# Mutating a minibinder against an Oikopleura dioica GST N-terminal domain-containing protein

The target is a GST N-terminal domain-containing protein from Oikopleura dioica.

Target sequence: MSRSKLLLYGSASSSAARRVRAVLIYKNIEFEEIMIDIAKGDAKYKALVNPMGMVPAVKFPQSDSVLFESLPIMELINELYREKPILPKDPYELARCRQITEIVNSGMFQKPSIFKV

Starting binder: SEEEREIDEIVEELVERGGEEALELLRLFIMIVRSGGDAREFVEAVRREGQPGYARLAEFLARASSPELAERLEERLAEALARRR

Predicted complex (target, then binder):
């Protein structure tokens, strides 16, 4: 029953998938990877796993469903696998972590010229 | 101090020249340190990813594992991104 492993649907070219993998490695969580060629597309993946066709997505051994989007994935990993936390338990510290997350997301997506050098 | 100068250089480089990925990794680092986590082990996990573009960031983070440094990095990052708005 607890012998199934977490399944990470990823890609070598996806930075979001690499972040989830780094968290899994950091927490010493056993996982299997299924590589998706998002450039060519994968109709079976879209139909059965992630209708958006994007990576990462994760199937947790504790659930029949698949979760996608890297931030919710990492938050759930942190809740289900308590060792080596990546989010603080204190509600004020947690809010600050979410604040910097929002600042980074805003700064990257609203102002693409930030990264044009 | 040398540490503060290095923080300024790394944050400025990340904001001006770093890709989305480098900023996201720095954010994860800050979160891990604020959670009481082991920054050295996180840097090792990043190194096992094998992406060459992370080498300087990983090297800096391996030296800079204190909660005080993470707080300064967060403040400098927020300031740098706010200036671009």
């Amino acid at each position: 029953m607890s012998r199934s492993k977490l399944l990470l649907y990823g890609s070598a070219s996806s930075s979001a998938a690499r972040r989830v993998r780094a968290v899994l490695i950091y927490k010493n969580i056993e996982f299997e990877e299924i590589m998706i060629d998002i450039a060519k597309g994968d109709a079976k993946y879209k139909a059965l796993v992630n209708p958006m066709g994007m990576v990462p997505a994760v199937k947790f051994p504790q659930s029949d469903s698949v979760l996608f989007e890297s931030l919710p994935i990492m938050e759930l990993i942190n809740e289900l696998y308590r060792e080596k936390p990546i989010l603080p338990k204190d509600p004020y510290e947690l809010a600050r972590c979410r604040q910097i997350t929002e600042i980074v997301n805003s700064g990257m997506f609203q102002k693409p010229s930030i990264f044009k050098v | 101090s040398e540490e503060e100068r290095e923080i300024d250089e790394i944050v400025e480089e990340l904001v001006e020249r770093g890709g989305e990925e480098a900023l996201e990794l720095l954010r994860l680092f800050i979160m891990i340190v604020r959670s009481g986590g082991d920054a050295r082990e996180f840097v090792e996990a990043v190194r096992r990813e094998g992406q060459p573009g992370y080498a300087r960031l990983a090297e800096f983070l391996a030296r800079a594992s204190s909660p005080e440094l993470a707080e300064r990095l967060e403040e400098r990052l927020a300031e740098a991104l706010a200036r671009r708005r």

All structures and outcomes here are computed predictions, and experiments might tell a different story.

## D38I

The first variant, D38I, is predicted to bind more weakly than the starting design. This binder loop residue hydrogen bonds to target Y26 through its backbone, which isoleucine also does. The hydrophobic side chain finds no new partner, and binder R34 loses contact with target C97. The starting design remains the current lead.

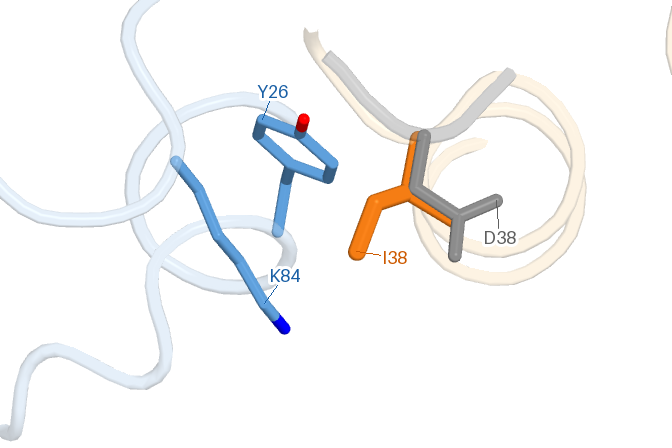
D38I near target Y26 and K84, with the old side chain gray, the new one orange and target residues blue. Dashes in these pictures mark polar contacts in a single prediction; some don't hold up in repeat predictions, and the text doesn't count them.

## E49G

With E49G, the modelled interaction gets stronger. The glutamate in binder helix 3 lies against target R18 and R21 and forms a salt bridge with the latter. Glycine trades these contacts for a backbone hydrogen bond to R21, perhaps because removing the side chain allows a closer approach. This variant becomes the current lead.

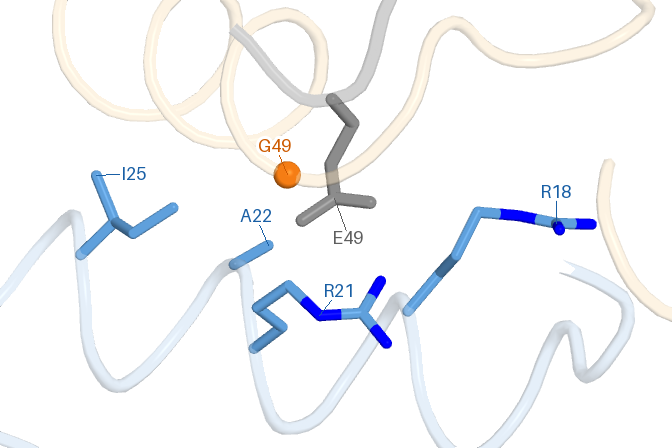
E49G beside target R18, R21 and I25.

## R27A and S35H

Together, R27A and S35H are predicted to be strongly deleterious. In binder helix 2, R27 stretches across target I100, T101 and V104, a patch that alanine hardly reaches. H35 touches target P85, L87 and P88 but lacks serine's hydrogen bonds to that loop's backbone. Binder L28 and M31 also lose contacts. Either mutation could be responsible, and neither is kept.

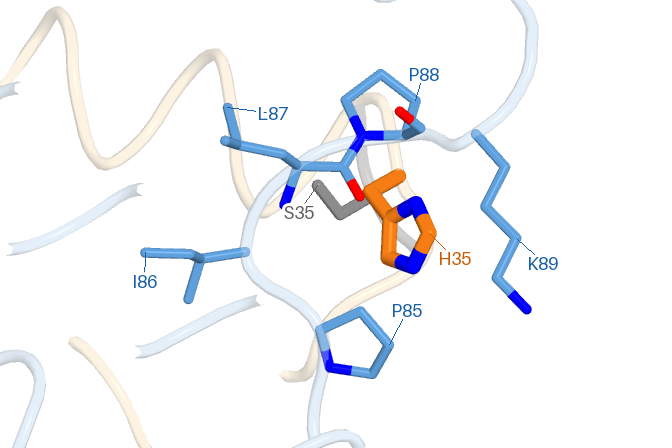
S35H at the target loop from P85 to K89.

## I32L and E74I

Combining I32L with E74I is predicted to be neutral. Binder L32 keeps target Y26 but loses I86. In binder helix 5, I74 gives up glutamate's salt bridge to target R96 and only grazes I100 and V104. Binder E71 pairs with R96 instead, which may compensate. The current lead is unchanged.

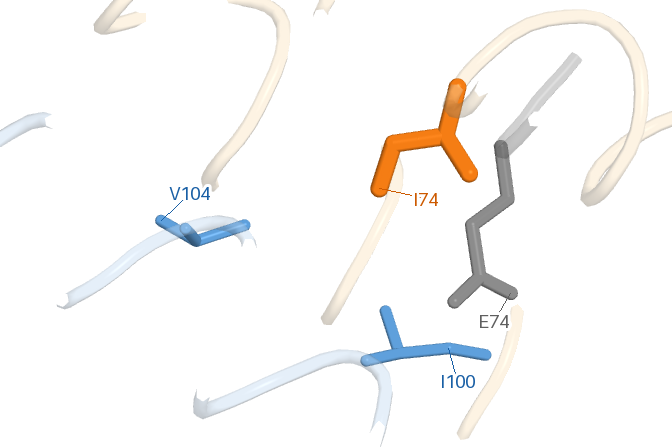
E74I near target I100 and V104, with the old binder superimposed on the new pose.

## S35A

S35A leaves the modelled interaction about as strong as before. Binder S35 hydrogen bonds to the backbone of target I86 and L87. Alanine cannot, but it still rests against both and adds P88, so nonpolar contact appears to be a fair exchange here. The mutation is not adopted.

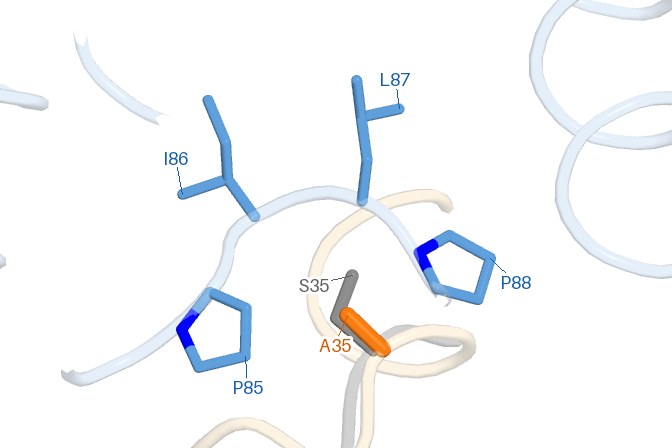
S35A against target P85, I86, L87 and P88.

## R85Y

At the binder's C-terminus, R85Y is predicted to be neutral. Arginine only brushes target S106, whereas tyrosine meets G107 and hydrogen bonds to its backbone. Chain ends are often mobile, which may limit the value of such a contact. The current lead keeps R85.

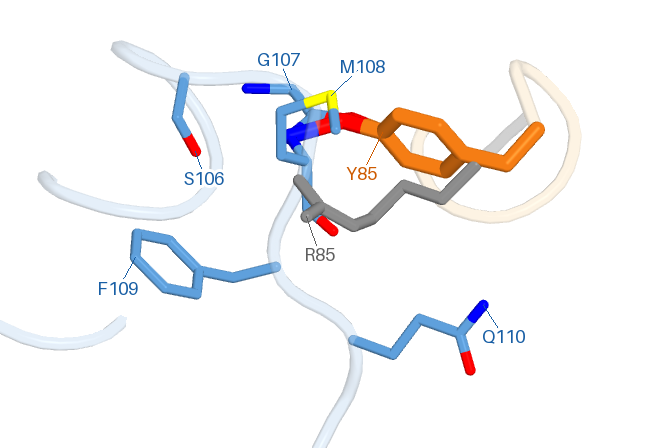
R85Y alongside target residues S106 to Q110.

## L77A

The L77A variant is predicted to bind about as tightly as the current lead. Leucine in binder helix 5 touches target I100, while alanine has no stable partner, and binder R27, E74 and L81 also shed hydrophobic contacts. The contacts do not explain why these losses are tolerated. L77 stays.

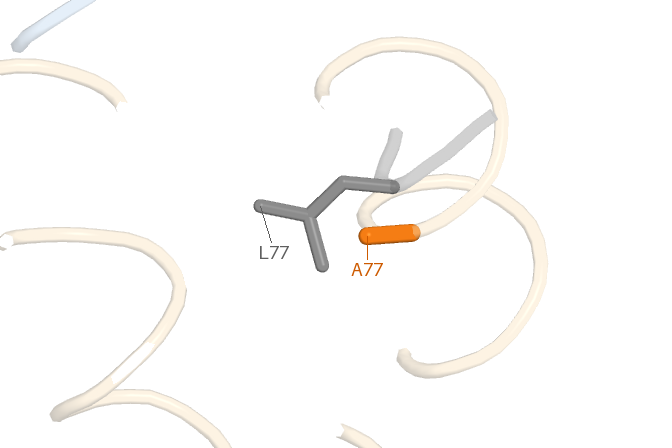
L77A with the old binder superimposed on the new pose and no target residue near enough to draw.

## I32V

Shortening a helix 2 side chain with I32V makes no clear difference to predicted binding. Valine, branched close to the backbone like isoleucine, still reaches target Y26 and I86, suggesting that the extra carbon is dispensable. Binder E71 also gains a salt bridge to target R96. The variant is set aside.

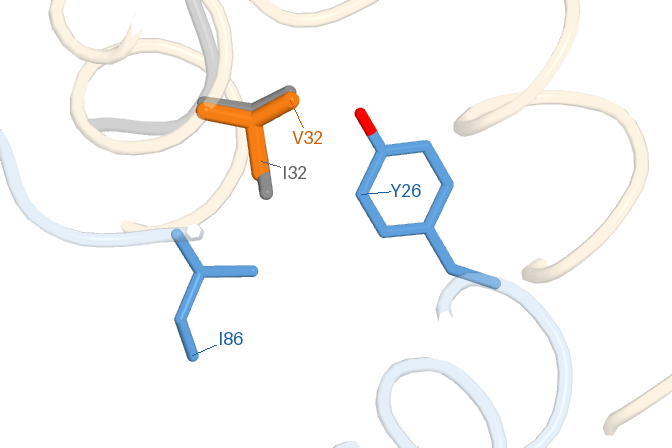
I32V with target Y26 and I86.

## M31Q and G49E

The pair M31Q and G49E is predicted to be neutral. Binder Q31 retains methionine's contacts with target L87 and C97 and adds a hydrogen bond to the I86 backbone. Binder E49 recovers its salt bridge to target R21. Since glycine was favored at 49 earlier, a gain from Q31 may be offsetting the reversion, although Q31 is not tested alone. Neither is carried forward.

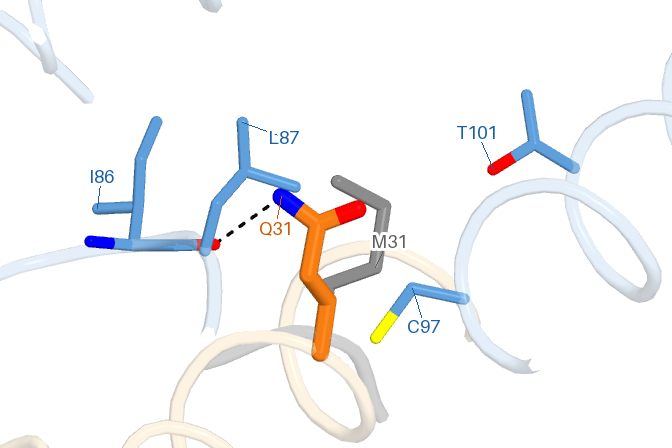
M31Q among target I86, L87, C97 and T101.

## E20Q and A45Q

The modelled interaction gets much weaker with E20Q and A45Q. Binder residue 20 leaves target M108 and only skims S15, while residue 45 keeps target I25 but loses Y26. Binder E41, R48 and G49 lose contacts too, as though the larger glutamine were holding helix 3 away. The two mutations' effects cannot be separated, and both are dropped.

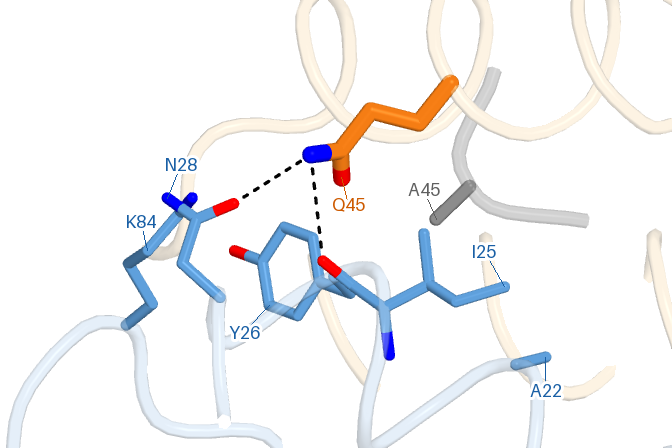
A45Q near target A22, I25 and Y26.

## A45N

On its own, A45N is predicted to be deleterious. Like glutamine, asparagine touches target I25 but not Y26. Once again binder R48 loses target I25, and G49 loses its hydrogen bond to target R21. The repeated pattern suggests that this site suits a small nonpolar side chain better than an amide. A45 is retained.

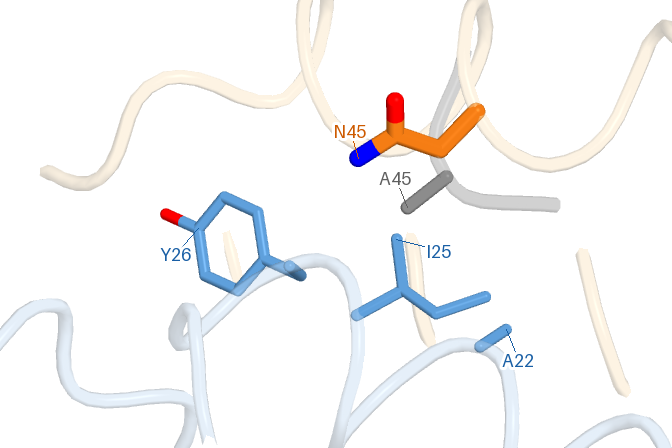
A45N facing target A22, I25 and Y26.

## M31T and S35A

A variant carrying M31T and S35A is predicted to bind more tightly. Binder T31 preserves the contacts with target L87 and C97 and hydrogen bonds to the I86 backbone. A35 gives up serine's hydrogen bonds and nestles along target P85 to P88.

S35A alone was neutral, so the gain seems to require threonine, by itself or in partnership with alanine. Plausibly, T31 takes over the polar role while A35 fits the nonpolar face of the loop. Both join E49G in the current lead.

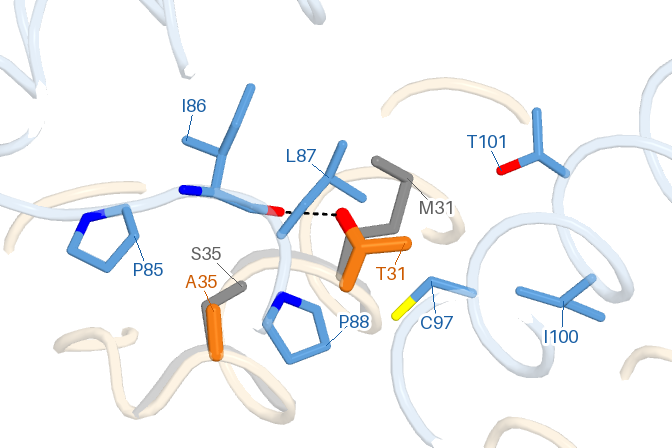
M31T and S35A by target P85 to P88 and C97.

## T31R and A35S

Predicted binding weakens with T31R and A35S. Binder R31 keeps target C97 but loses L87 and the hydrogen bond to I86. S35 touches only target P85 and does not recover its earlier hydrogen bonds, possibly because the long arginine keeps the loop at a distance. T31 and A35 stay.

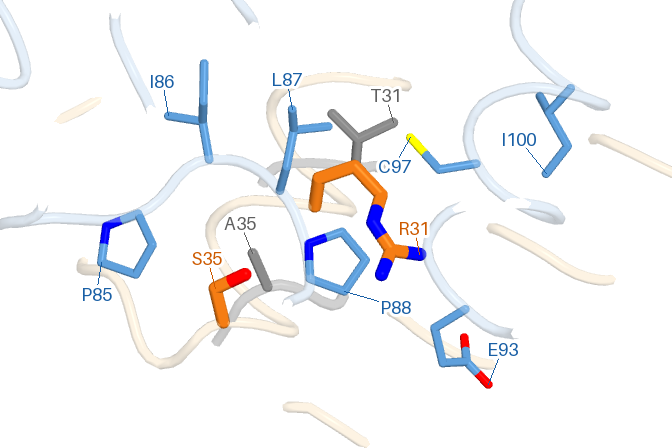
T31R and A35S near target P85 to P88, E93 and C97.

## R27Q and E74I

R27Q with E74I is predicted to be neutral. Binder Q27 still covers target I100, T101 and V104, hydrogen bonds to T101, and removes a positive charge near target R19. I74 exchanges target R96 and I100 for F115. The pose also shifts, leaving target M108 and engaging F109, so gains and losses may cancel. Neither mutation is adopted.

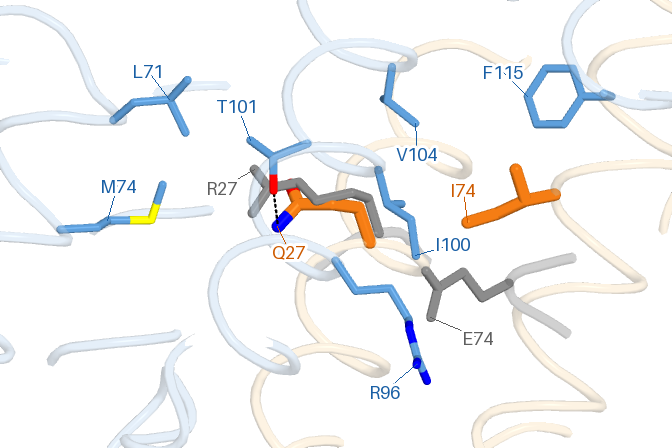
R27Q and E74I with target R96, I100, T101, V104 and F115.

## R34A

With R34A, the modelled interaction holds steady. Binder R34 touches target C97 and forms a salt bridge with E93, but also sits near the positive R96. Alanine contacts target P88 instead. Removing an attraction and a repulsion together may explain the lack of change. The current lead keeps R34.

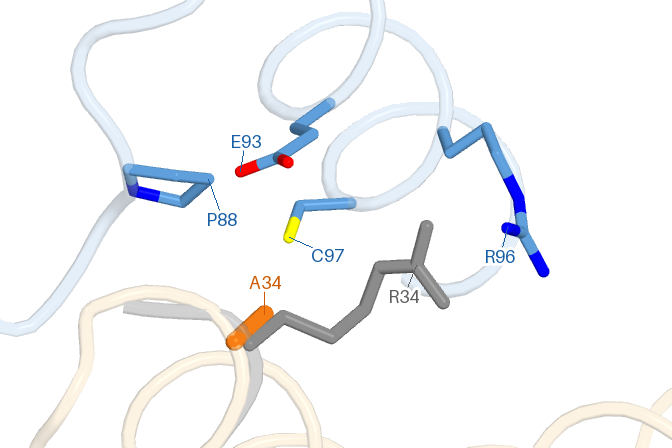
R34A near target P88, E93, R96 and C97.

## E21R

The charge reversal E21R is predicted to bind far more weakly. Binder E21 rests on target S15 and forms a salt bridge with R18. The variant cannot be placed reliably on the target, so its contacts are unknown, but repulsion from target R18 and R19 is a reasonable guess. The mutation is discarded.

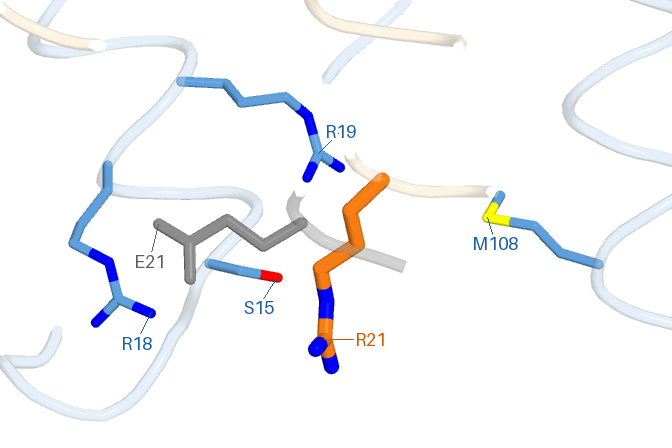
E21R overlaid on the earlier design's pose, near target S15, R18 and R19.

## A35I

A35I is predicted to be deleterious. Isoleucine touches the same target residues as alanine, P85 to P88, but the binder shifts and its E20, L23 and E24 come away from target M108. The branched side chain may be too bulky for the original seating. Alanine remains in the current lead.

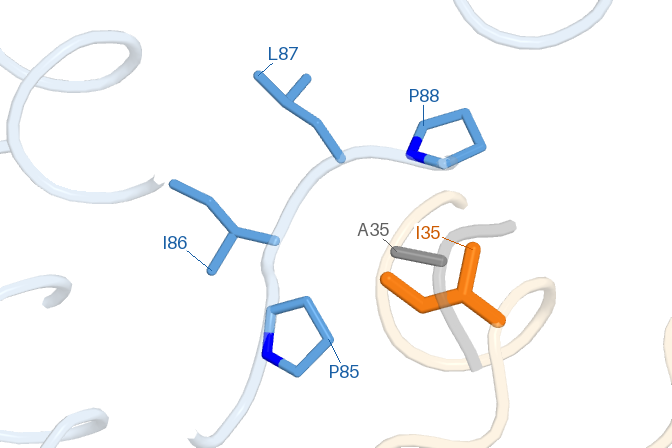
A35I against the target loop from P85 to P88.

## E74F

E74F is predicted to be beneficial. Binder F74 gives up the salt bridge to target R96 and lies against both I100 and V104. Helix 2 loses target M108, while binder L23 gains target V104 and F109, and E24 gains V104. The aromatic ring may cover this hydrophobic patch better than isoleucine, which made little contact with it in either double mutant. The mutation is kept.

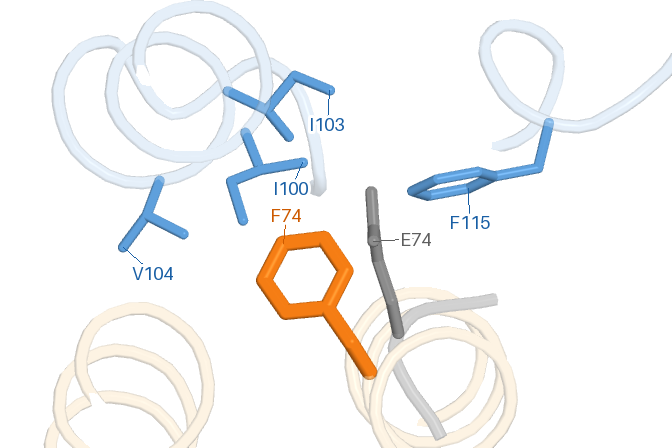
E74F near target I100, I103, V104 and F115, with the old binder superimposed on the new pose.

## E49G, M31T, S35A and E74F together

The best design carries these four mutations and is predicted to bind far more tightly than the starting binder, with a confidently modelled interface.

Final binder: SEEEREIDEIVEELVERGGEEALELLRLFITIVRAGGDAREFVEAVRRGGQPGYARLAEFLARASSPELAERLFERLAEALARRR

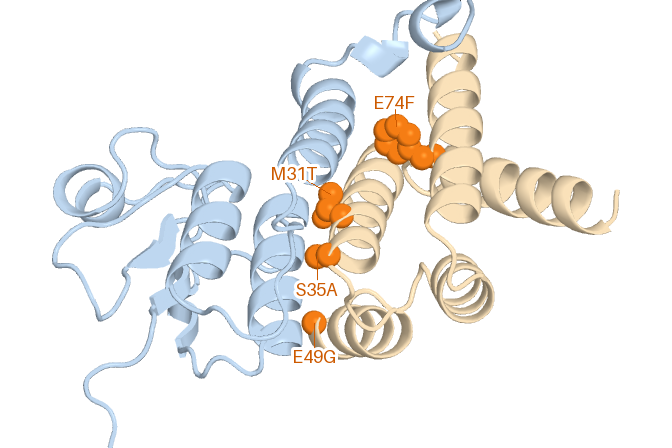
The final complex, with the target pale blue, the binder pale orange and side chains that differ from the start as orange spheres.

## What this target wants from a binder

The predictions favor an interface centered on binder helix 2. Position 21 suits an acidic residue facing target R18, and position 27 appears to need enough length to cover target I100, T101 and V104, as arginine and glutamine do. Isoleucine or valine serves at 32. Against the target's P85 to P88 loop, the favored pairing is threonine at 31, bonding to the backbone, with a compact alanine at 35.

In binder helix 3, small residues are preferred: alanine at 45 against target I25 and Y26, and glycine at 49 beside target R21. In helix 5, phenylalanine at 74 suits target I100 and V104. The salt bridges from binder positions 34, 49 and 74 appear dispensable.

The predictions argue against arginine at binder position 21, amides at 45, bulk at 35 and isoleucine at 38. Alanine at 27, arginine at 31 and glutamine at 20 also warrant caution, though each appears only alongside another mutation.